# Mutating a minibinder against a Nocardia DUF4254 protein

The target is a DUF4254 domain-containing protein from Nocardia huaxiensis, possibly a single domain of it. Its site is mostly helical, with some loops, and mixes hydrophobic and charged side chains. All structures and binding effects here are computed, not measured.

Target sequence: MKLSSELWADHRRRRLEPPAPTESAFPTGEALLSAIRNHHIDDHPLTRYANKLGTVHRLLLKIPGTRTMLGIERVELIHAIDSWARTGDPTRQSCGSLGARIDLIAETQVRAYHLLMSEDPGDPRVHAAWHDLAQLVDDYTCATAESAS

Starting binder, 82 residues: LRELIRRIARMLRRLARGAPDPERALDNILYALRRASAEADSDDDADEVSELWDRFLTLEFRYYRRRRRRRRRRRRRRRRRR

The two are predicted to dock like this:
């Protein structure tokens, strides 16, 4: 039986098809954090929006005078995330705005990283920022795990 | 700079496997990363250092998540007692 080349062709075809969303349909909290840091951006709408929110928050930190323009972009990104959530699992709305959650994660990681780069690592503000980030990501993970199940 | 990058990568691997004093390990890696960032002159070196920063920040986040879980258990225990 000569099946290897036919099986390989079918395998390659399946790999080239757009992947179905992951079983959870949500990126992990760590994937969001990596995208916000502009390091690894999966081909997923949420990680792409999170990457853009990271850029917005970095610019807000550097250039306060553009606050109005960046604020509009920030709101548009939050709404884009919420629009994405409405087209999916109906349980996604049970815990409020997913866009607001991811925006706050982005803001907090940008601030936590900034503090880590500029302050002594023993500074209480550094510890508080990283603790807050952990809480926000745990909240995201719980909310999206309930939606996926 | 190449040796510093390799040293940071080894430190990150050891921390990921479990360090006896993770807070001290994170501090040591942080200071080494700051040095590597200051020494990176080429785009290739900057990209390698950026990759190390991503790995470090992941482990930093995981450390604080573990700390928070310990604090949450203590708070829940106190609330159940009262």
């Amino acid at each position: 039986m000569k099946l290897s080349s036919e099986l390989w062709a079918d395998h390659r075809r399946r790999r080239l098809e757009p992947p179905a969303p992951t079983e959870s349909a949500f990126p992990t909290g760590e994937a969001l954090l990596s995208a916000i840091r502009n390091h690894h951006i999966d081909d997923h709408p949420l990680t792409r929006y999170a990457n853009k929110l990271g850029t917005v928050h970095r610019l807000l930190l550097k250039i306060p005078g553009t606050r109005t323009m960046l604020g509009i972009e920030r709101v548009e990104l939050i709404h884009a995330i919420d629009s994405w959530a409405r087209t999916g699992d109906p349980t996604r709305q049970s815990c409020g705005s997913l866009g607001a959650r991811i925006d706050l994660i982005a803001e907090t990681q940008v601030r936590a990283y900034h503090l880590l780069m500029s302050e002594d690592p023993g500074d209480p503000r550094v510890h508080a920022a990283w603790h807050d980030l952990a809480q926000l990501v745990d909240d995201y993970t719980c909310a999206t795990a309930e939606s996926a199940s | 700079l190449r040796e510093l990058i390799r040293r940071i990568a080894r430190m990150l691997r050891r921390l990921a496997r479990g360090a006896p004093d993770p807070e001290r390990a994170l501090d040591n890696i942080l200071y080494a990363l700051r040095r590597a960032s200051a020494e990176a002159d080429s785009d290739d070196d900057a990209d390698e250092v950026s990759e190390l920063w991503d790995r470090f920040l992941t482990l930093e986040f995981r450390y604080y998540r573990r700390r928070r879980r310990r604090r949450r258990r203590r708070r829940r225990r106190r609330r159940r007692r009262r």

The binder initially meets the site with its second and third helices. Below, mutated positions belong to the binder, and the residues they contact belong to the target.

## Asn50, Asn61, Lys68 and Ala71

The first variant has asparagine in place of both Ser50 and Phe61, lysine in place of Arg68 and alanine in place of Arg71. Ser50 lacks steady contacts, Phe61 lies against Glu30, Leu33, Trp130, Leu133, Ala134 and Val137, Arg68 pairs with Asp138, and Arg71 grazes His131.

It is predicted to bind far worse, with no reliable pose. Small, polar asparagine probably suits the largely hydrophobic patch poorly, though that mutation is not isolated.

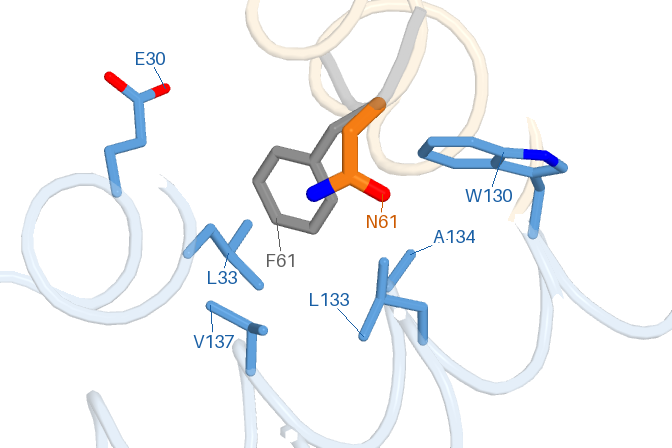
Asparagine (orange, as for all new side chains) in place of Phe61 (gray, old), overlaid on the earlier pose near target Leu33, Trp130 and Val137 (blue). Only one of the repeated predictions is pictured each time, with dashes for its possible hydrogen bonds; the text follows the consensus of the predictions, so the two can differ.

## Valine in place of Leu12

Leu12, in the first helix, has no steady target contact. With valine there, the design is predicted to bind better and becomes the running best. Valine makes no contact either, so any effect is presumably indirect; binder Glu51 gains a hydrogen bond to His39.

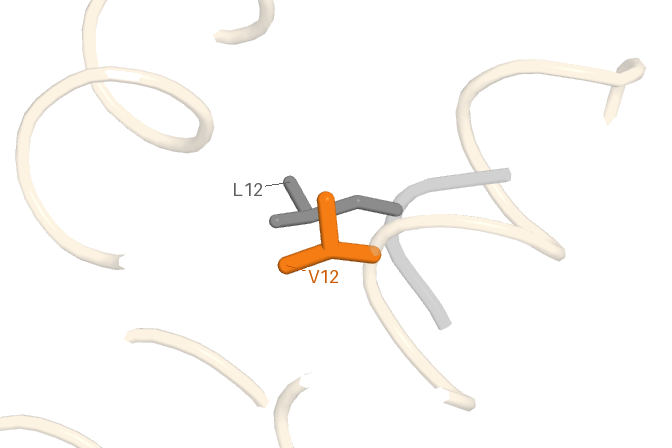
Valine in place of Leu12, with no target residue close enough to draw.

## Aspartate in place of Glu23

Glu23, in the second helix, only brushes His127. Shortening it to aspartate makes binding far less likely, by the model, and no dependable pose emerges. So faint a contact does not explain this.

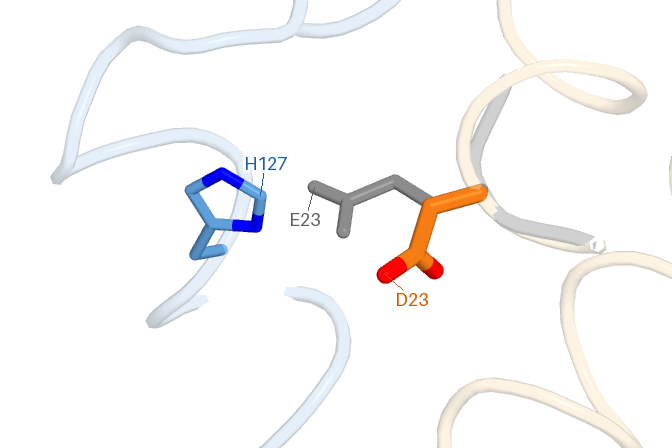
Aspartate in place of Glu23, overlaid on the earlier pose near target His127.

## Ser27, Leu34, Glu54 and Arg60

Serine replaces Asp27, which rests on Pro121, and leucine replaces Arg34, which hydrogen-bonds to the backbone of Leu116 and Glu119. Glutamate replaces Asp54, a partner of Arg37 and His39, and arginine replaces Glu60, which lies against Leu116 and Trp130.

Predicted binding is far worse, without a settled pose. Leucine cannot make arginine's hydrogen bonds, but any of the mutations could contribute.

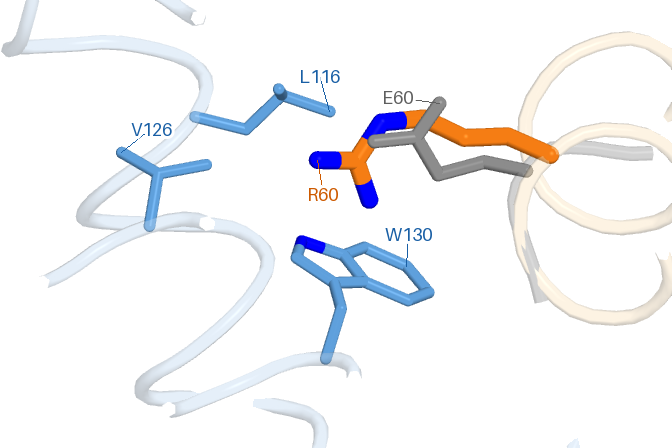
Arginine in place of Glu60, overlaid on the earlier pose near target Leu116, Val126 and Trp130.

## Phe34 and Glu54

Phenylalanine in place of Arg34 and glutamate in place of Asp54 alter the links to the Leu116–Glu119 backbone and to Arg37 and His39. This variant is far less likely to bind, and the model cannot place it confidently. Lost hydrogen bonding at 34 or the longer acid at 54 may be responsible.

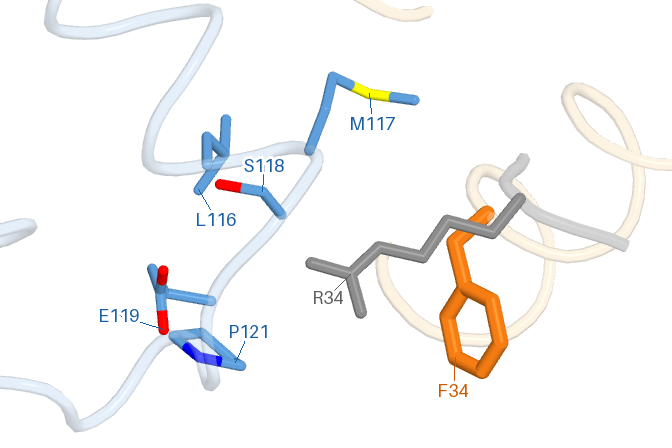
Phenylalanine in place of Arg34, overlaid on the earlier pose near target Leu116 and Glu119.

## Glu27, Asp60, Phe64 and His68

Glutamate replaces Asp27, beside Pro121, and aspartate replaces Glu60, beside Leu116 and Trp130. Phenylalanine replaces Tyr64, which hydrogen-bonds to His127, and histidine replaces Arg68, the partner of Asp138.

The variant is predicted to bind far worse. Glu27 loses Pro121, Phe64 packs more widely but lacks the hydrogen-bonding hydroxyl, and His68 merely grazes His131. New bonds from Asp60 to Trp130 and binder Arg65 to Asp138 apparently cannot compensate.

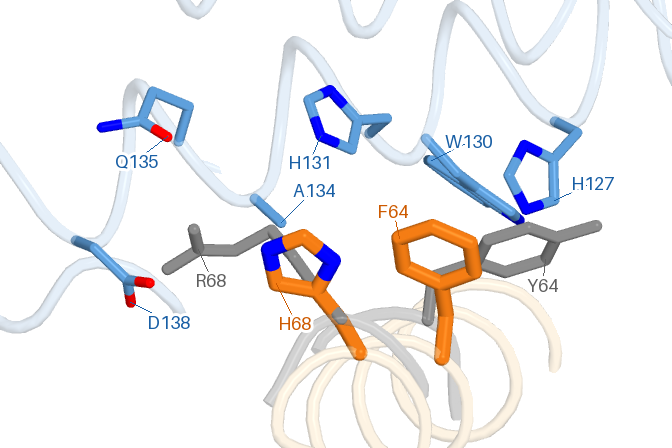
Phenylalanine in place of Tyr64 and histidine in place of Arg68, near target His127, Trp130, His131 and Asp138.

## Phe53, Glu54, Gln58 and Leu64

Phenylalanine replaces Trp53, which covers Tyr113 and Met117. Glutamate replaces Asp54 and glutamine replaces Thr58, both bonded to Arg37, while leucine replaces Tyr64, beside His127 and Trp130.

The model makes binding far less likely and finds no reliable pose. Reduced aromatic packing and disturbed bonding around Arg37 are both plausible causes.

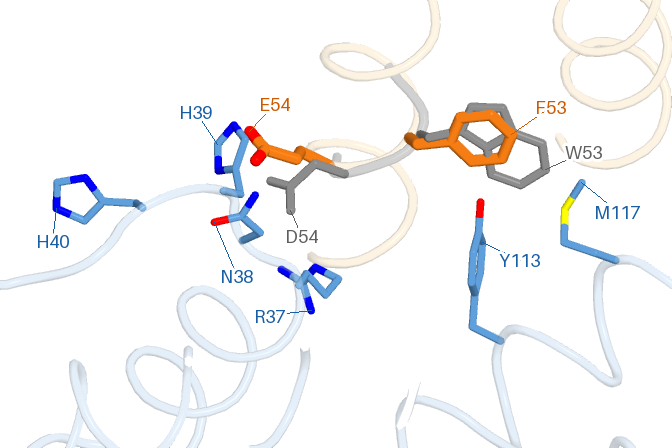
Glutamate in place of Asp54 and phenylalanine in place of Trp53, overlaid on the earlier pose near target Arg37, His39, Tyr113 and Met117.

## Glutamine in place of Arg34

Only Arg34, bonded to the backbone of Leu116 and Glu119, changes here. Glutamine is predicted to bind far worse, leaving the pose uncertain. This running best seems to need arginine's reach or charge, since polarity alone does not suffice.

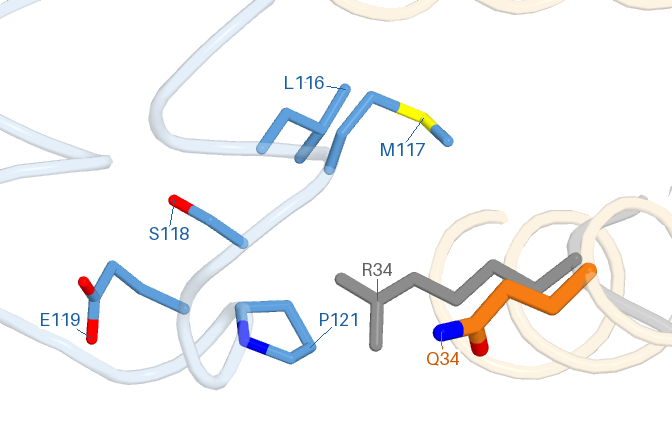
Glutamine in place of Arg34, overlaid on the earlier pose near target Leu116 and Glu119.

## Met53, Phe60, His67 and Phe68

Methionine replaces Trp53, on Tyr113 and Met117, and phenylalanine replaces Glu60, on Leu116 and Trp130. Histidine replaces Arg67, which skims His127, and phenylalanine replaces Arg68, paired with Asp138.

Predicted binding is about the same, so the running best stands. In a shifted pose, Met53 meets Arg37 and Trp130, Phe60 spans Trp130, His131 and Ala134, Phe68 touches His131, and His67 is free. New packing may offset the lost salt bridge.

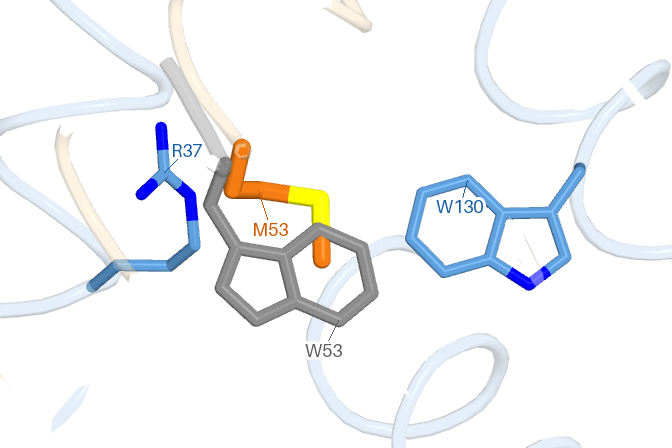
Methionine in place of Trp53 near target Arg37 and Trp130, with the old binder overlaid on the new pose.

## Ile23, Tyr34, Gln62 and Phe68

Isoleucine replaces Glu23, near His127, and tyrosine replaces the backbone-bonding Arg34. Glutamine replaces Arg62 and phenylalanine replaces Arg68, the partners of Glu30 and Asp138 respectively.

Binding is far less likely, by the model, with no dependable pose. Positions 23 and 34 have each proved sensitive alone, and removing salt bridges may add to the cost.

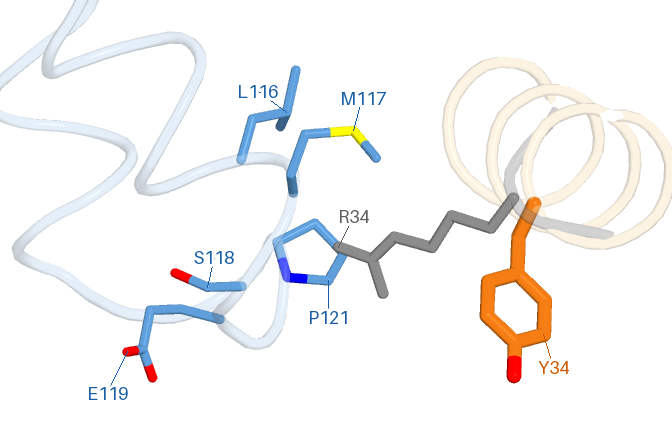
Tyrosine in place of Arg34, overlaid on the earlier pose near target Leu116 and Glu119.

## Asp55 and Tyr68

Aspartate replaces Arg55, which has no steady contact, and tyrosine replaces Arg68, which pairs with Asp138 and touches His131, Ala134 and Gln135.

The variant is predicted to bind better, and both mutations join Val12 in the running best. The pose shifts: Asp55 pairs with Arg15 and touches Leu16, while Tyr68 lies on Gln135 and Asp138. An acid plausibly suits this basic stretch of the target, though the credit cannot be divided.

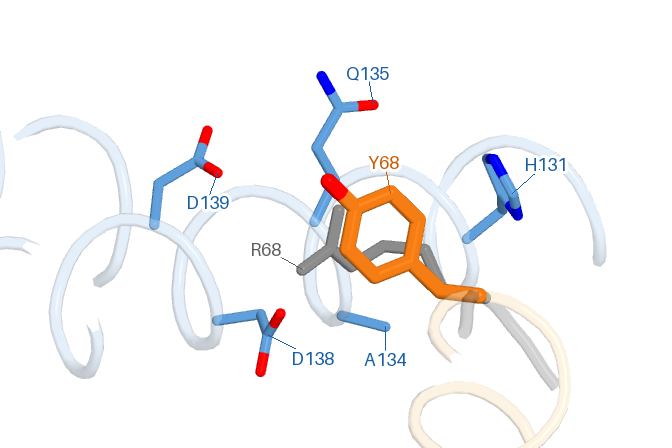
Tyrosine in place of Arg68 near target Gln135 and Asp138, with the old binder overlaid on the new pose.

## Tyr56 and Asn72

Tyrosine replaces Phe56, which rests on Leu116, and asparagine replaces Arg72, now paired with Asp138. The result is predicted to bind worse. Tyr56 keeps Leu116, but neutral Asn72 makes no steady contact, and binder Asp55 loses Arg15. The missing salt bridges are a likely cause.

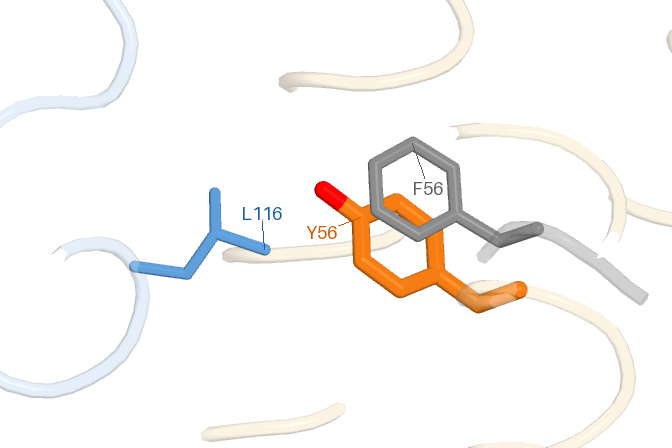
Tyrosine in place of Phe56, beside target Leu116.

## Gln54, Tyr56, Leu60 and Leu65

Glutamine replaces Asp54, paired with Arg37, and tyrosine replaces Phe56, on Leu116. Leucines replace Glu60, on Trp130, and Arg65, paired with Glu30.

This variant is more likely to bind, by the model, and becomes the running best. Gln54 hydrogen-bonds to Arg37 and retains His39, Tyr56 only skims Leu116, and Leu65 touches Asp138. Leu60 covers Leu116 and Trp130, a hydrophobic surface that probably prefers it to an acid, though no mutation is isolated.

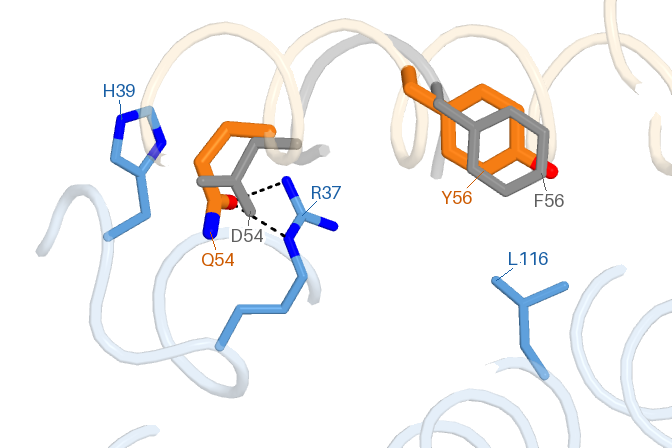
Glutamine in place of Asp54 and tyrosine in place of Phe56, near target Arg37, His39 and Leu116.

## Alanine in place of Glu48

Glu48 has no steady target contact. Alanine leaves predicted binding essentially unchanged and is not kept. It makes no contact either, suggesting that this position contributes little.

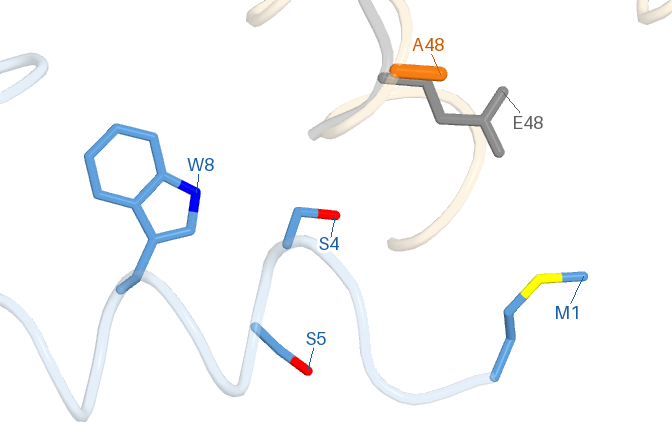
Alanine in place of Glu48, with target Met1, Ser4, Ser5 and Trp8.

## Tyr54 and Thr64

Tyrosine replaces Gln54, bonded to Arg37, and threonine replaces Tyr64, which bonds to His127 and lies against Trp130 and His131. The pair is predicted to bind far worse, without a reliable pose. Tyrosine may crowd Arg37 and His39, while threonine is probably too short to stand in for the ring.

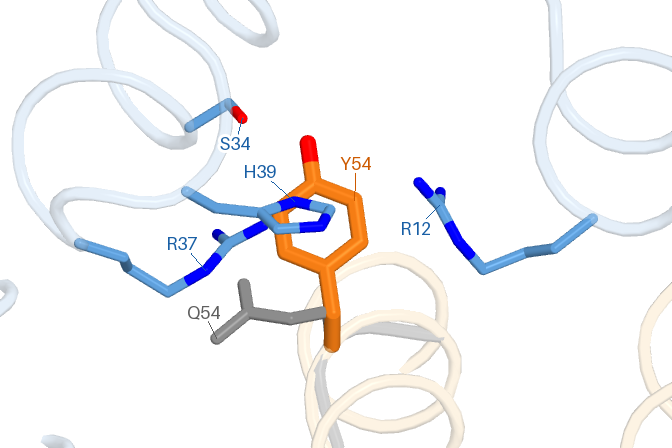
Tyrosine in place of Gln54, overlaid on the earlier pose near target Arg37 and His39.

## Phenylalanine in place of Asp27

Asp27 now lacks steady contacts. With phenylalanine, the design is about as likely to bind, by the model, and the running best stands. The ring reaches Pro121, a contact that apparently adds little.

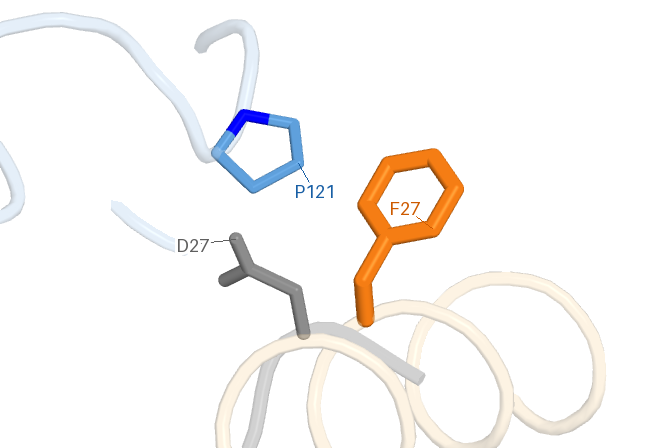
Phenylalanine in place of Asp27, beside target Pro121.

## Asp13, His30, Gln34 and His71

Aspartate replaces Arg13, which lacks steady contacts, and glutamine replaces the backbone-bonding Arg34. Histidines replace Leu30, on Pro121, and Arg71, bonded to His131.

Predicted binding holds roughly level, and the variant is not adopted. His30 touches Leu116 and Pro121, while the other new residues make no steady contact. Glutamine at 34 is tolerated here, unlike earlier, perhaps because the revised third helix or accompanying mutations compensate.

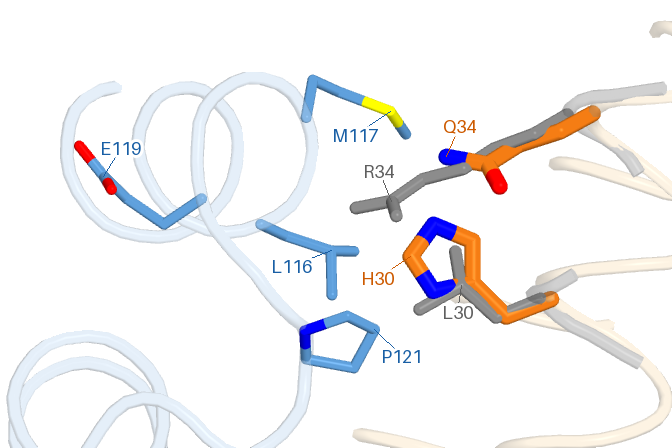
Histidine in place of Leu30 and glutamine in place of Arg34, near target Leu116, Glu119 and Pro121.

## What the target wants from a binder

The overall best carries Val12, Gln54, Asp55, Tyr56, Leu60, Leu65 and Tyr68. It is predicted to bind far better than the start, with a confidently modelled interface.

Final sequence: LRELIRRIARMVRRLARGAPDPERALDNILYALRRASAEADSDDDADEVSELWQDYLTLLFRYYLRRYRRRRRRRRRRRRRR

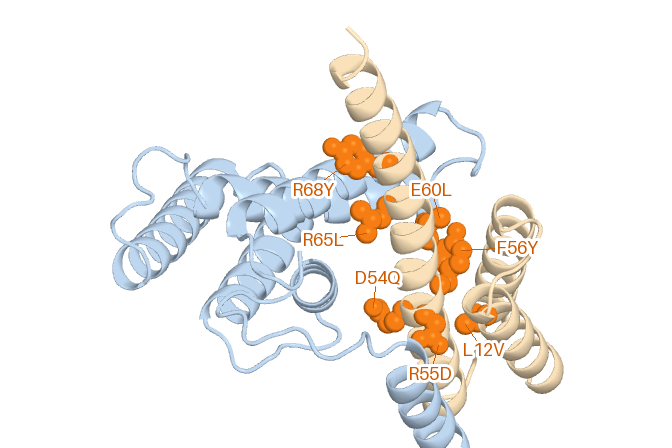
The final complex, with the target pale blue, the binder pale orange and side chains differing from the start as orange spheres.

The predictions favor a hydrophobic face on the binder's third helix: Leu57 and Leu60 against Trp130, Phe61 against Leu33, Leu133 and Val137, and Trp53 on Met117. Tyr64 supplies both a ring and a hydrogen bond to His127.

Around this core, they favor complementary polar groups. Binder Glu51 and Asp55 pair with target Arg12 in the final model, and Gln54 bonds to Arg37. Binder Arg62 pairs with Glu30, and Arg69 and Arg72 with Asp138, against which Leu65 and Tyr68 also rest. Arginine remains the safer choice at binder position 34, although its importance depends on context.

The predictions argue against shortening binder Glu23. They also suggest avoiding a small polar residue at 61, loss of Tyr64 or Arg72, and glutamate or tyrosine at 54, although these were tested only alongside other mutations.